The target is a cytochrome p450 from Trifolieae, or possibly one domain of it.

Target sequence: MVHKCNIDAAFSSLNNRVGIGVCIRDEDGAYVLAKYEQFTLLCDVKIGEALGLLSALNWVHDLNLGPVEFELDSKVVVDKFHSNKGDDTELGEIVSHCRRLFFSHYNNSSVEFIRRQANDVAHSLAKAATYVASPQI

Starting nanobody, numbered sequentially like the target: EVQLVESGGGLVQAGGSLRLSCAASGSTANINQVGWYRQAPGKQRVVVASIIGEIFKQYSNSVKGRFTISRDNAKNTVYLQMNSLKPEDTAVYYCWLYGGLLEEYWGQGTQVTVSS

This is the structural model for those sequences.
């Protein structure tokens, strides 16, 4: 039994927001849960994508789902996740943290690249998160 | 459930320094972002600094190089070190914890006044 976790980030320079969408499906492809969140300052695309993976790794661990296949449409992030090479950039530090969490908390699980078209639900959630009003209350 | 207590505000002369603290109590397991906002008189509350995923720090352009955000997980406390303060930094500073679109918490605010 392997759940799938789709992750995407969306970037709105108009709203000065980054949105993160995370969607979990069961082994039969049926919806289980979703989460979305917002960053109120822009960041580089690759940084936002890596932070999306980090957010998913933290959240999904608490759900106790057994084996999980994490899927995102960022080949750069996925390639860095699988690389053994050290990388002391900001992106490298985030991905290194993702690796530590993944290898500490998950068994029989994976992080894989998928094309945007196969990631539509997570993308829609991420895009919607960019339109939520900023915390100003 | 989560309560935030800010401290460290006050009156300081331009060029001075202050350190704000925000102690969180209650369950913070779902919190993915922590940060500081400020609101100057007659203006909107705006982000000053944040930490995303415990490791990625962001700063507004007006405070980069002068302010440093940090977090002590053992004390469940968020800090803002403010150096080289300017009169335009005068505002009420709010601590902010965020777990997603439906879960955020705000402190009551602490006044920072920078005299010329």
């Amino acid at each position: 039994m392997v759940h799938k976790c789709n992750i995407d980030a969306a970037f709105s320079s108009l709203n000065n927001r980054v949105g993160i969408g995370v969607c979990i499906r069961d082994e039969d492809g049926a919806y289980v849960l979703a989460k979305y969140e917002q960053f109120t300052l822009l960041c580089d695309v690759k940084i936002g994508e890596a932070l999306g993976l980090l957010s998913a790794l933290n959240w999904v661990h608490d759900l106790n789902l057994g084996p999980v296949e994490f899927e995102l449409d960022s080949k750069v992030v996925v390639d860095k996740f699988h690389s053994n090479k050290g990388d002391d950039t900001e992106l490298g530090e985030i991905v290194s943290h993702c690796r530590r969490l993944f290898f500490s908390h998950y068994n029989n699980s994976s992080v894989e690249f998928i094309r945007r078209q196969a990631n539509d639900v997570a993308h829609s959630l991420a895009k919607a998160a960019t339109y939520v009003a900023s915390p100003q209350i | 459930e989560v309560q935030l207590v800010e401290s460290g505000g006050g009156l300081v002369q331009a060029g001075g320094s202050l350190r704000l603290s925000c102690a969180a109590s209650g369950s913070t397991a779902n919190i993915n972002q922590v940060g500081w906002y400020r609101q100057a008189p007659g203006k909107q509350r705006v982000v000053v600094a944040s930490i995303i995923g415990e490791i990625f720090k962001q700063y507004s352009n007006s405070v980069k190089g002068r302010f440093t955000i940090s977090r002590d997980n053992a004390k469940n406390t968020v800090y803002l070190q403010m150096n080289s303060l300017k009169p335009e930094d005068t505002a009420v500073y709010y601590c902010w914890l965020y777990g997603g679109l439906l879960e955020e918490y705000w402190g009551q605010g602490t006044q920072v006044t920078v005299s010329s």

Every structure and binding effect described here is a computational prediction, not a measurement.

Round 1 applies N30H/N32G/G100L/L101F to the starting design, our first reference. In the binder's CDR1, Asn30 grazes target Asp62 and Asn32 hydrogen-bonds to target Glu37. In CDR3, Gly100 skims target Tyr36 and Glu37, while Leu101 packs against both and Val132. The mutations are predicted to weaken binding greatly. The binder shifts, Leu100 and Phe101 settle on target Lys35, and hydrogen bonds to target Glu37 and the Gln38 backbone disappear. Losing that grip on the strand may be the cost.

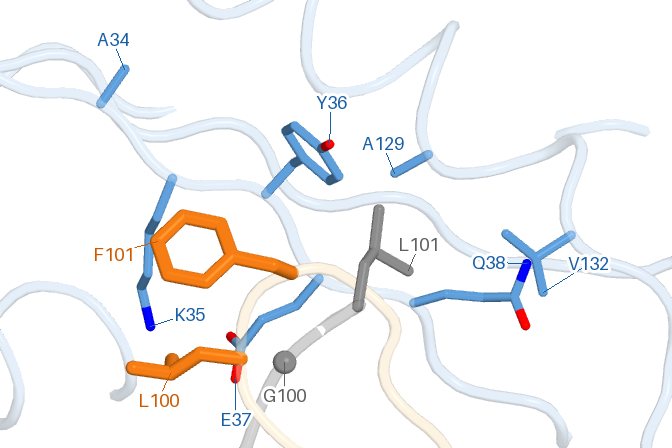
L101F and G100L near target Lys35, Tyr36 and Glu37, with old side chains gray, new ones orange and target residues blue. In every panel, a dashed line is a polar contact in that particular model; the text goes by what most predictions agree on, which may be fewer bonds.

Round 2 tries N32L/Y98R/L101D. Besides replacing Asn32 and Leu101, it removes CDR3's Tyr98, which rests on target Glu37 and bonds to the Gln38 backbone. This variant comes out behind in the prediction. In a shifted pose, Arg98 bonds to target Gln38 and Thr40 but nears the like-charged Arg17. Leu32 can only pack against target Glu37, and Asp101 finds no lasting partner, so the losses may outweigh the new bonds.

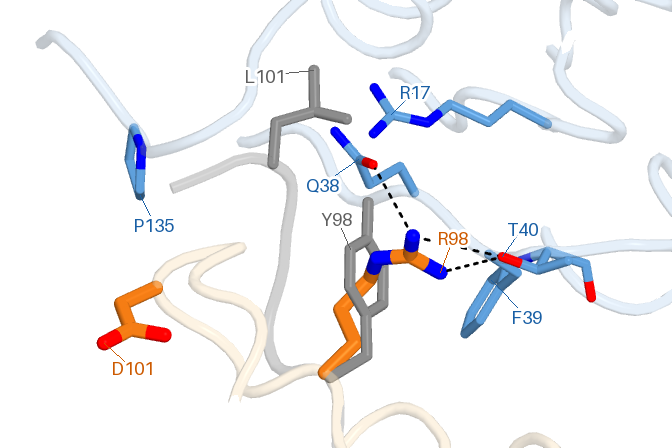
Y98R and L101D near target Arg17, Gln38 and Thr40, with the old binder overlaid on the new pose.

Round 3 makes I55E/Y98N/L101F/E104Q. CDR2's Ile55 lies against target Leu54, Ile94 and His97, a helical patch. Tyr98 and Leu101 sit on the strand, and Glu104 brushes target Pro135. Predicted binding is sharply diminished. The pose moves, and although Asn98 bonds to target Gln38 and Phe101 packs on Tyr36, Glu55 hardly reaches the helices. A carboxylate probably suits that largely nonpolar patch poorly.

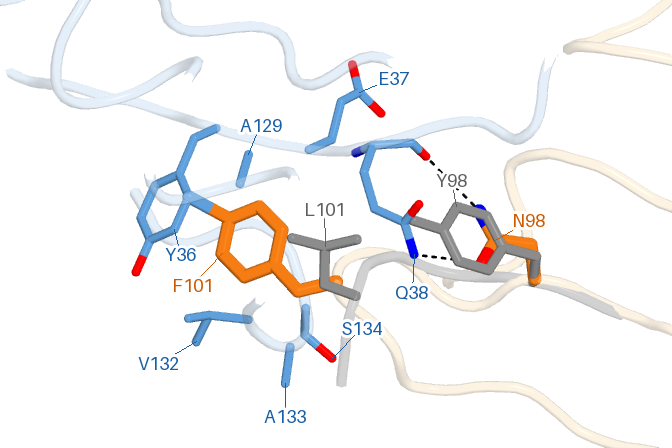
L101F and Y98N near target Tyr36, Glu37 and Gln38, with the old binder overlaid on the new pose.

In round 4 the mutations are Q33V/Y59M. CDR1's Gln33 bonds to the backbone of target Gln38 and packs on Phe39, whereas CDR2's Tyr59 only grazes target Leu41. The variant is predicted to bind far more weakly, and no reliable pose emerges. Valine's side chain cannot form hydrogen bonds, which makes position 33 the likelier cause, though it is not tested alone.

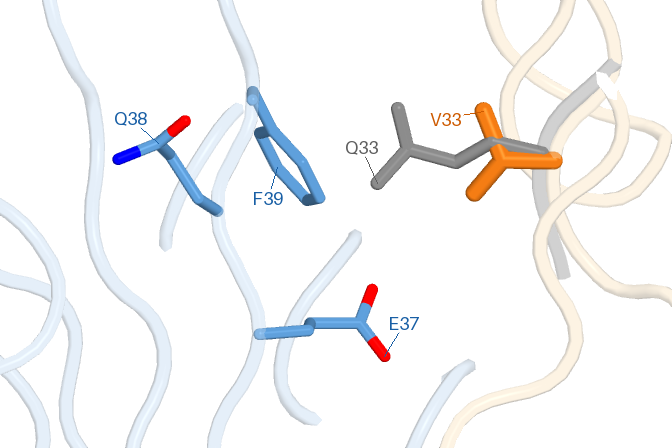
Q33V beside target Glu37, Gln38 and Phe39, with the variant overlaid on the reference pose.

Round 5 introduces G53Q/L101W/E104L. CDR2's Gly53 is just within reach of target Leu54 and His97, Leu101 lies on the strand, and Glu104 skims target Pro135. The set is predicted to diminish binding. Gln53 gains packing on target Leu54 and Ser55, and Leu104 on Pro135. However, the binder shifts, Trp101 holds no stable contact, and its Val47 and Trp96 leave target Leu41 and Pro135, which may cancel the gains.

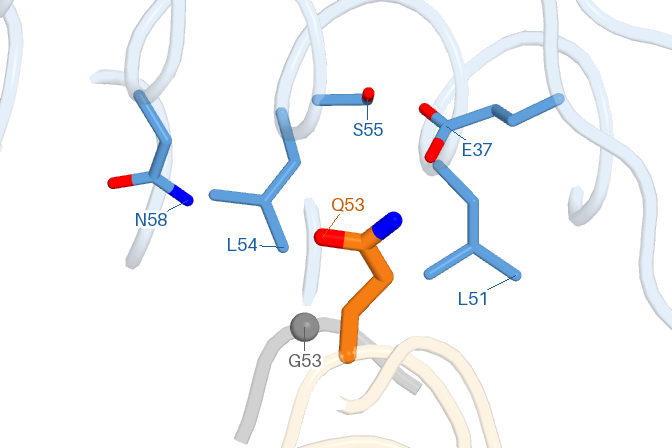
G53Q beside target Leu51, Leu54 and Ser55.

Round 6 changes two CDR3 neighbours with L101G/L102N. Leu101 packs on target Tyr36, Glu37 and Val132, while Leu102 has no consistent partner. The pair is predicted to strengthen binding and becomes the reference. Gly101 gives up the packing and Asn32 loses its bond to target Glu37, but Asn102 now lies against target Tyr36 and bonds to its backbone. Glycine's flexibility may let the loop present this amide to the strand.

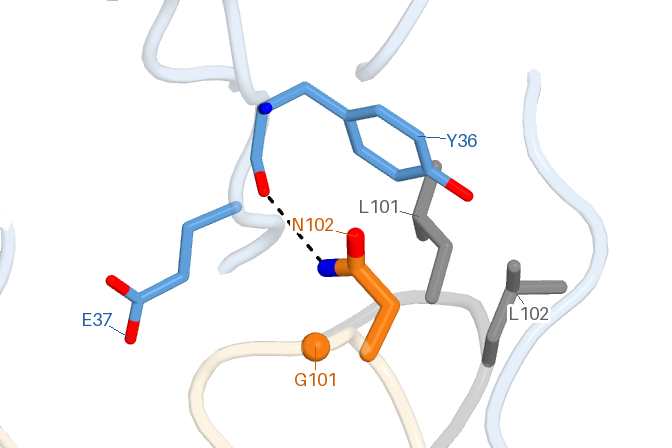
L101G and L102N near target Tyr36 and Glu37, with the old binder overlaid on the new pose.

Round 7 tests Y59E/W96D/N102Q. Tyr59 brushes target Leu41, CDR3's Trp96 packs on target Pro135, and Asn102 holds target Tyr36. The result falls far behind in the prediction. Neither Asp96 nor Gln102 keeps a contact, and the binder's Gln33 and framework Tyr37 lose hydrogen bonds to the strand. Aspartate cannot replace a broad aromatic surface, and glutamine may be too long for asparagine's backbone bond.

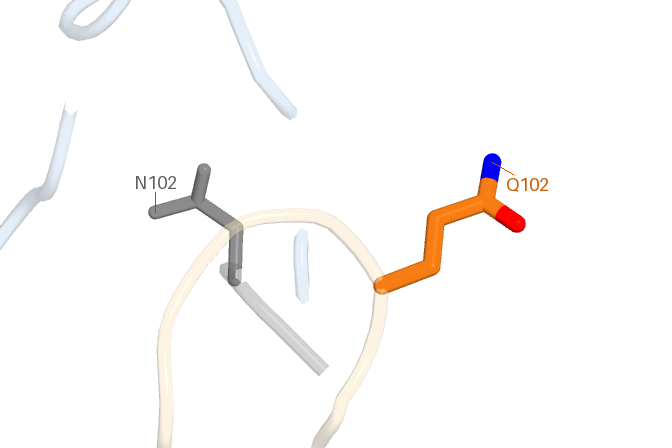
N102Q, with the old binder overlaid on the new pose and no target residue near enough to draw.

Round 8 brings F56W/G100Q/E104T. CDR2's Phe56 nestles among target Cys43, Ile47, Leu51 and Ile94. The Gly100 backbone bonds to target Lys35, and Glu104 now packs on target Pro135. A large weakening of binding is predicted, with no dependable placement of the binder. Tryptophan may overfill the hydrophobic site, or the CDR3 changes may disturb that loop.

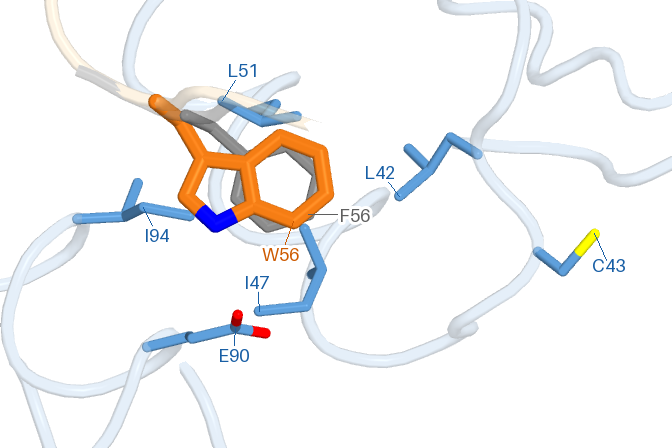
F56W among target Cys43, Ile47, Leu51 and Ile94.

Round 9 pairs I55T/Y105R. Ile55 here contacts target Glu93, Ile94 and His97, and CDR3's Tyr105 has no regular partner. This design is predicted to bind much more weakly. Its pose is too uncertain for contacts to explain why.

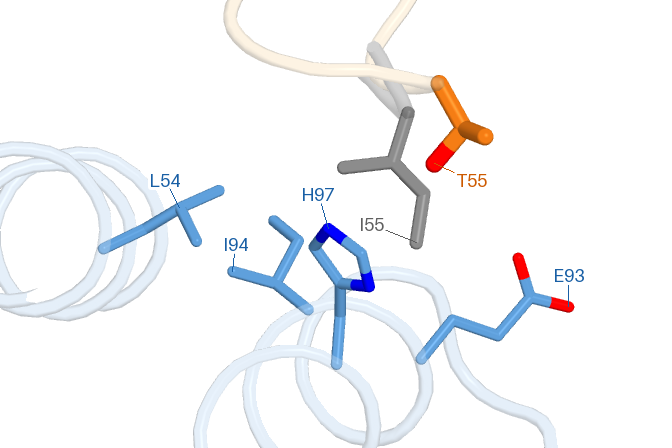
I55T near target Glu93, Ile94 and His97, with the variant overlaid on the reference pose.

Round 10 makes two small CDR2 changes, I52V/G53S. Ile52 packs on target Phe39 and Leu51, and Gly53 skims target Leu54 and His97. Binding is predicted to diminish greatly. Val52 keeps the same partners and Ser53 reaches target Leu54, but the pose shifts, taking Phe56 off target Cys43 and Tyr98 off target Glu37. The shorter valine may seat the loop differently.

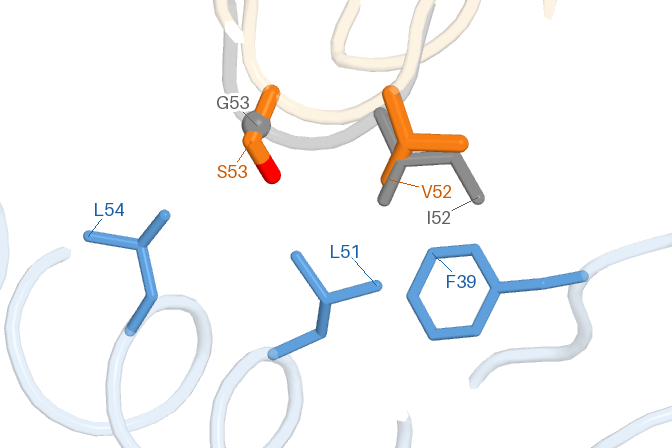
I52V and G53S against target Phe39, Leu51 and Leu54.

Round 11 combines Q58R/Y98G/G100R/N102E. CDR2's Gln58 bonds to the backbone of target Leu41 and Leu42, while Tyr98, Gly100 and Asn102 all bond to the strand spanning target Lys35 to Gln38. The reference stays far ahead in the prediction. In the shifted pose, Arg58 and Gly98 contribute little, and Glu102 moves to target Val132 and Ala133. Arg100 forms a backbone bond with target Gln38, apparently too little to replace what is lost.

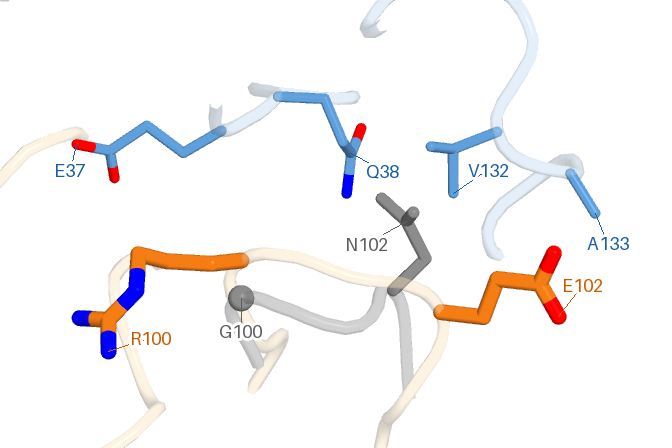
N102E and G100R near target Glu37, Gln38, Val132 and Ala133, with the old binder overlaid on the new pose.

Round 12 applies N32R/G53L/Y98R/Y105R. Asn32 now only grazes target Lys35 and Glu37, Gly53 hardly meets the helices, Tyr98 holds target Glu37 and Gln38, and Tyr105 has no steady partner. The mutations are predicted to boost binding greatly, giving a new reference.

The pose shifts, and Arg32 forms a salt bridge with target Glu37. Leu53 packs on target Phe39, Leu54 and Ser55, Arg98 bonds to target Gln38, Thr40 and Ser134, and Arg105 lies on target Ile137. These gains seem to outweigh placing Arg32 near target Lys35 and Arg98 near target Arg17. Y98R and Y105R each appeared in an earlier losing set, so context matters and no single mutation earns the credit.

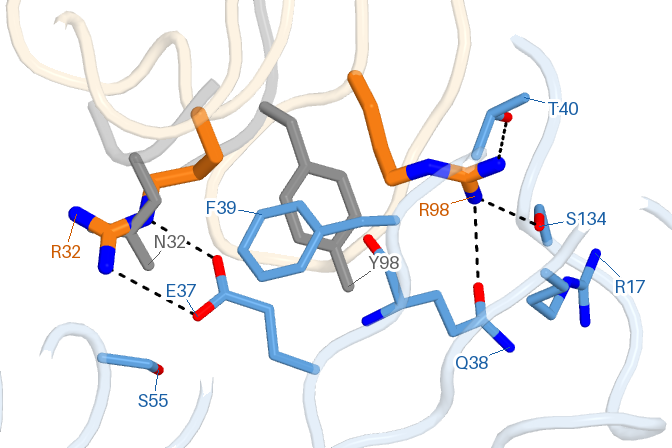
Y98R and N32R near target Arg17, Glu37, Gln38, Thr40 and Ser134.

Round 13 tries S50D/I52V/F56I/R98N. CDR2's Ser50 brushes target Thr40, Ile52 covers target Phe39 and Leu51, and Phe56 contacts target Leu41, Ile47, Leu51, Glu90 and Ile94. Arg98 carries its new hydrogen bonds. The variant is predicted to bind far more weakly. Ile56 reaches only target Leu51 and Ile94, and Asn98 keeps only the bond to the target Gln38 backbone. Smaller side chains probably leave both sites underfilled.

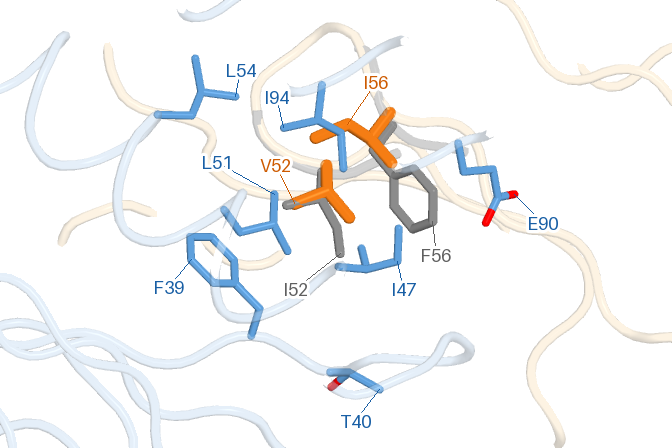
F56I and I52V near target Phe39, Ile47, Leu51 and Ile94.

Round 14 makes R98L/E103R in CDR3. Arg98 links target Gln38, Thr40 and Ser134, and Glu103 lies along target Pro135 and Ile137. This pair is predicted to weaken binding severely. Leu98 packs on target Phe39 without hydrogen bonding, Arg103 loses contact, and Glu104 drops its backbone bond to target Pro135. Relieving the like-charge approach to target Arg17 does not appear to repay these losses.

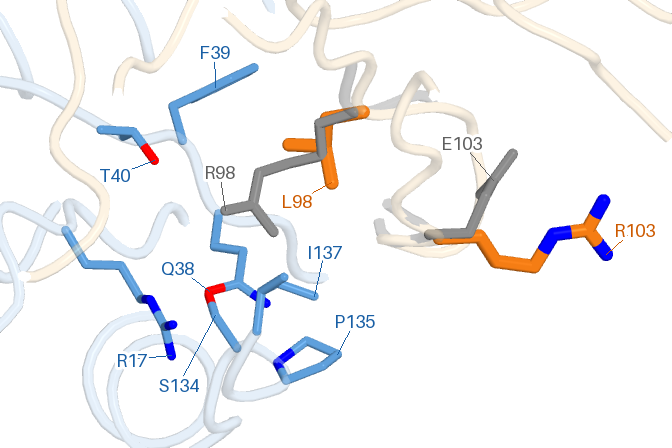
R98L and E103R near target Gln38, Phe39, Thr40, Pro135 and Ile137.

Round 15 alters CDR2 with I55T/K57I/Q58P. Ile55 packs on target Leu54, Ile94 and His97, and Lys57 grazes target Glu90. Gln58 rests on target Leu41 and bonds to the backbone of Thr40 and Leu42. The design comes out ahead in the prediction and becomes the reference.

Thr55 still packs on target Ile94 and His97 and adds a hydrogen bond to the histidine. Ile57 makes no lasting contact. Pro58 gives up glutamine's bonds but stays on target Leu41, which Ile52 now also reaches. Proline may stiffen the loop in a useful shape. Given round 9, threonine's value probably depends on the surrounding sequence.

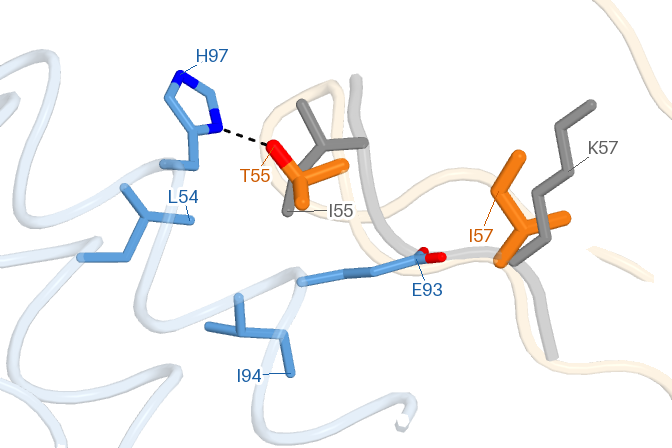
I55T and K57I near target Leu54, Ile94 and His97.

Round 16 introduces F56N/G101N/E104R. Phe56 fills its hydrophobic site and Gly101 skims target Pro135. Glu104 packs on target Ser134, bonds to Gln136, and pairs backbone to backbone with Pro135 and Ile137. Predicted binding is greatly diminished. The binder adopts a different pose, with both new asparagines unengaged and Arg104 forming salt bridges to target Asp88 and Glu93. Losing the aromatic anchor plausibly frees it to move.

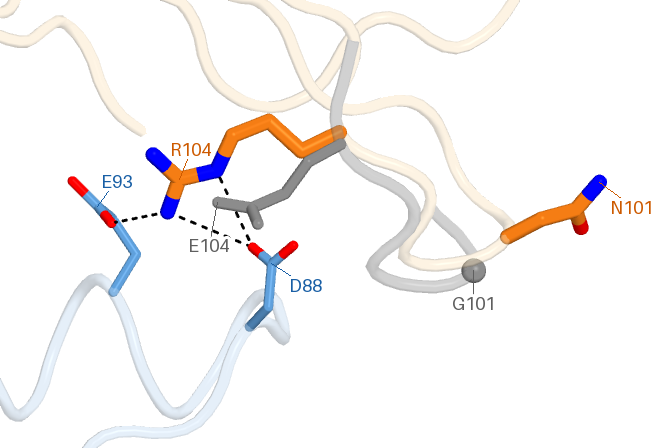
E104R and G101N with target Asp88 and Glu93, the old binder overlaid on the new pose.

Round 17 tests G101K/N102K. Gly101 brushes target Pro135, while Asn102 packs along target Tyr36 to Gln38 and bonds to the backbone of both those residues. The lysines are predicted to weaken binding substantially. Lys102 retains only target Tyr36, and Lys101 adds nothing. Elsewhere, Thr55 loses its bond to target His97 and Arg98 its side-chain bond to target Gln38. Long, charged side chains seem to fit this turn poorly.

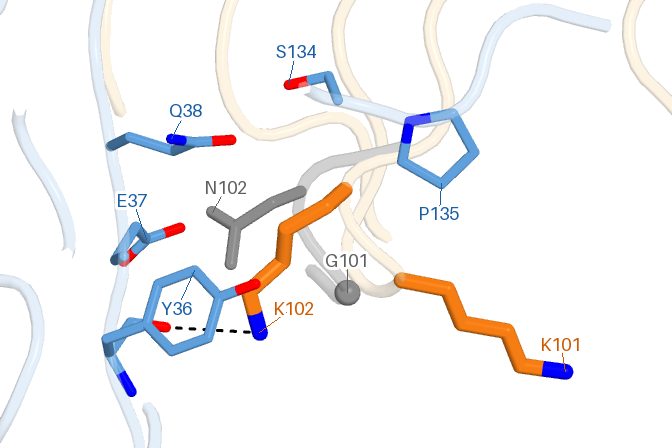
N102K and G101K near target Tyr36, Glu37, Gln38 and Pro135.

The best design overall comes from round 15 and carries N32R/G53L/I55T/K57I/Q58P/Y98R/L101G/L102N/Y105R. It has a confidently modelled interface and is predicted to bind far more tightly than the start.

Final sequence: EVQLVESGGGLVQAGGSLRLSCAASGSTANIRQVGWYRQAPGKQRVVVASIILETFIPYSNSVKGRFTISRDNAKNTVYLQMNSLKPEDTAVYYCWLRGGGNEERWGQGTQVTVSS

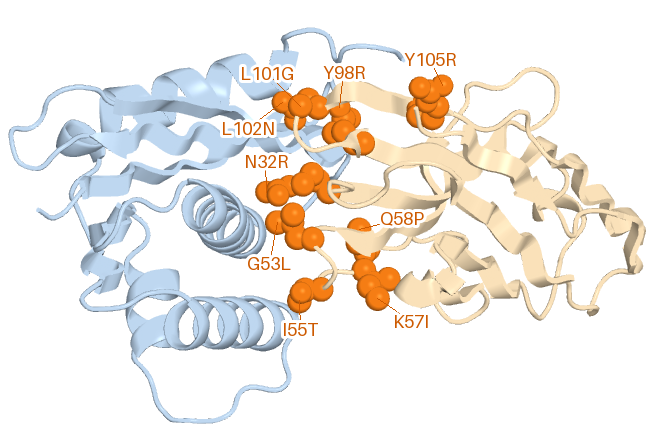
The final complex, with the target pale blue, the binder pale orange and side chains that differ from the start as orange spheres.

Because mutations always came in groups, the preferences at each position are inferences. Along the target strand from Tyr36 to Thr40, the predictions favor polar partners of suitable reach. Binder Arg32 meets target Glu37, binder Gln33 and Tyr37 bond to target Thr40, and binder Arg98 links target Gln38, Thr40 and Ser134. A compact Asn102, preceded by glycine, bonds to the strand's backbone.

On the target's hydrophobic face of Phe39, Leu41, Ile47, Leu51, Leu54 and Ile94, they favor close nonpolar packing from binder Ile52, Leu53, Phe56 and Pro58. Binder Thr55 offers a hydroxyl to target His97 at the edge. Binder residues 103 to 106 follow the target's tail from Ser134 to Ile137, partly through backbone bonds.

The predictions disfavor sets that resize Phe56, shorten Ile52, put a carboxylate at binder position 55 or 96, or remove hydrogen bonding at 33 or 98. They also disfavor enlarging binder Gly100 or Gly101 and lengthening Asn102. A new contact, even a salt bridge, is not enough when established anchors are lost with it.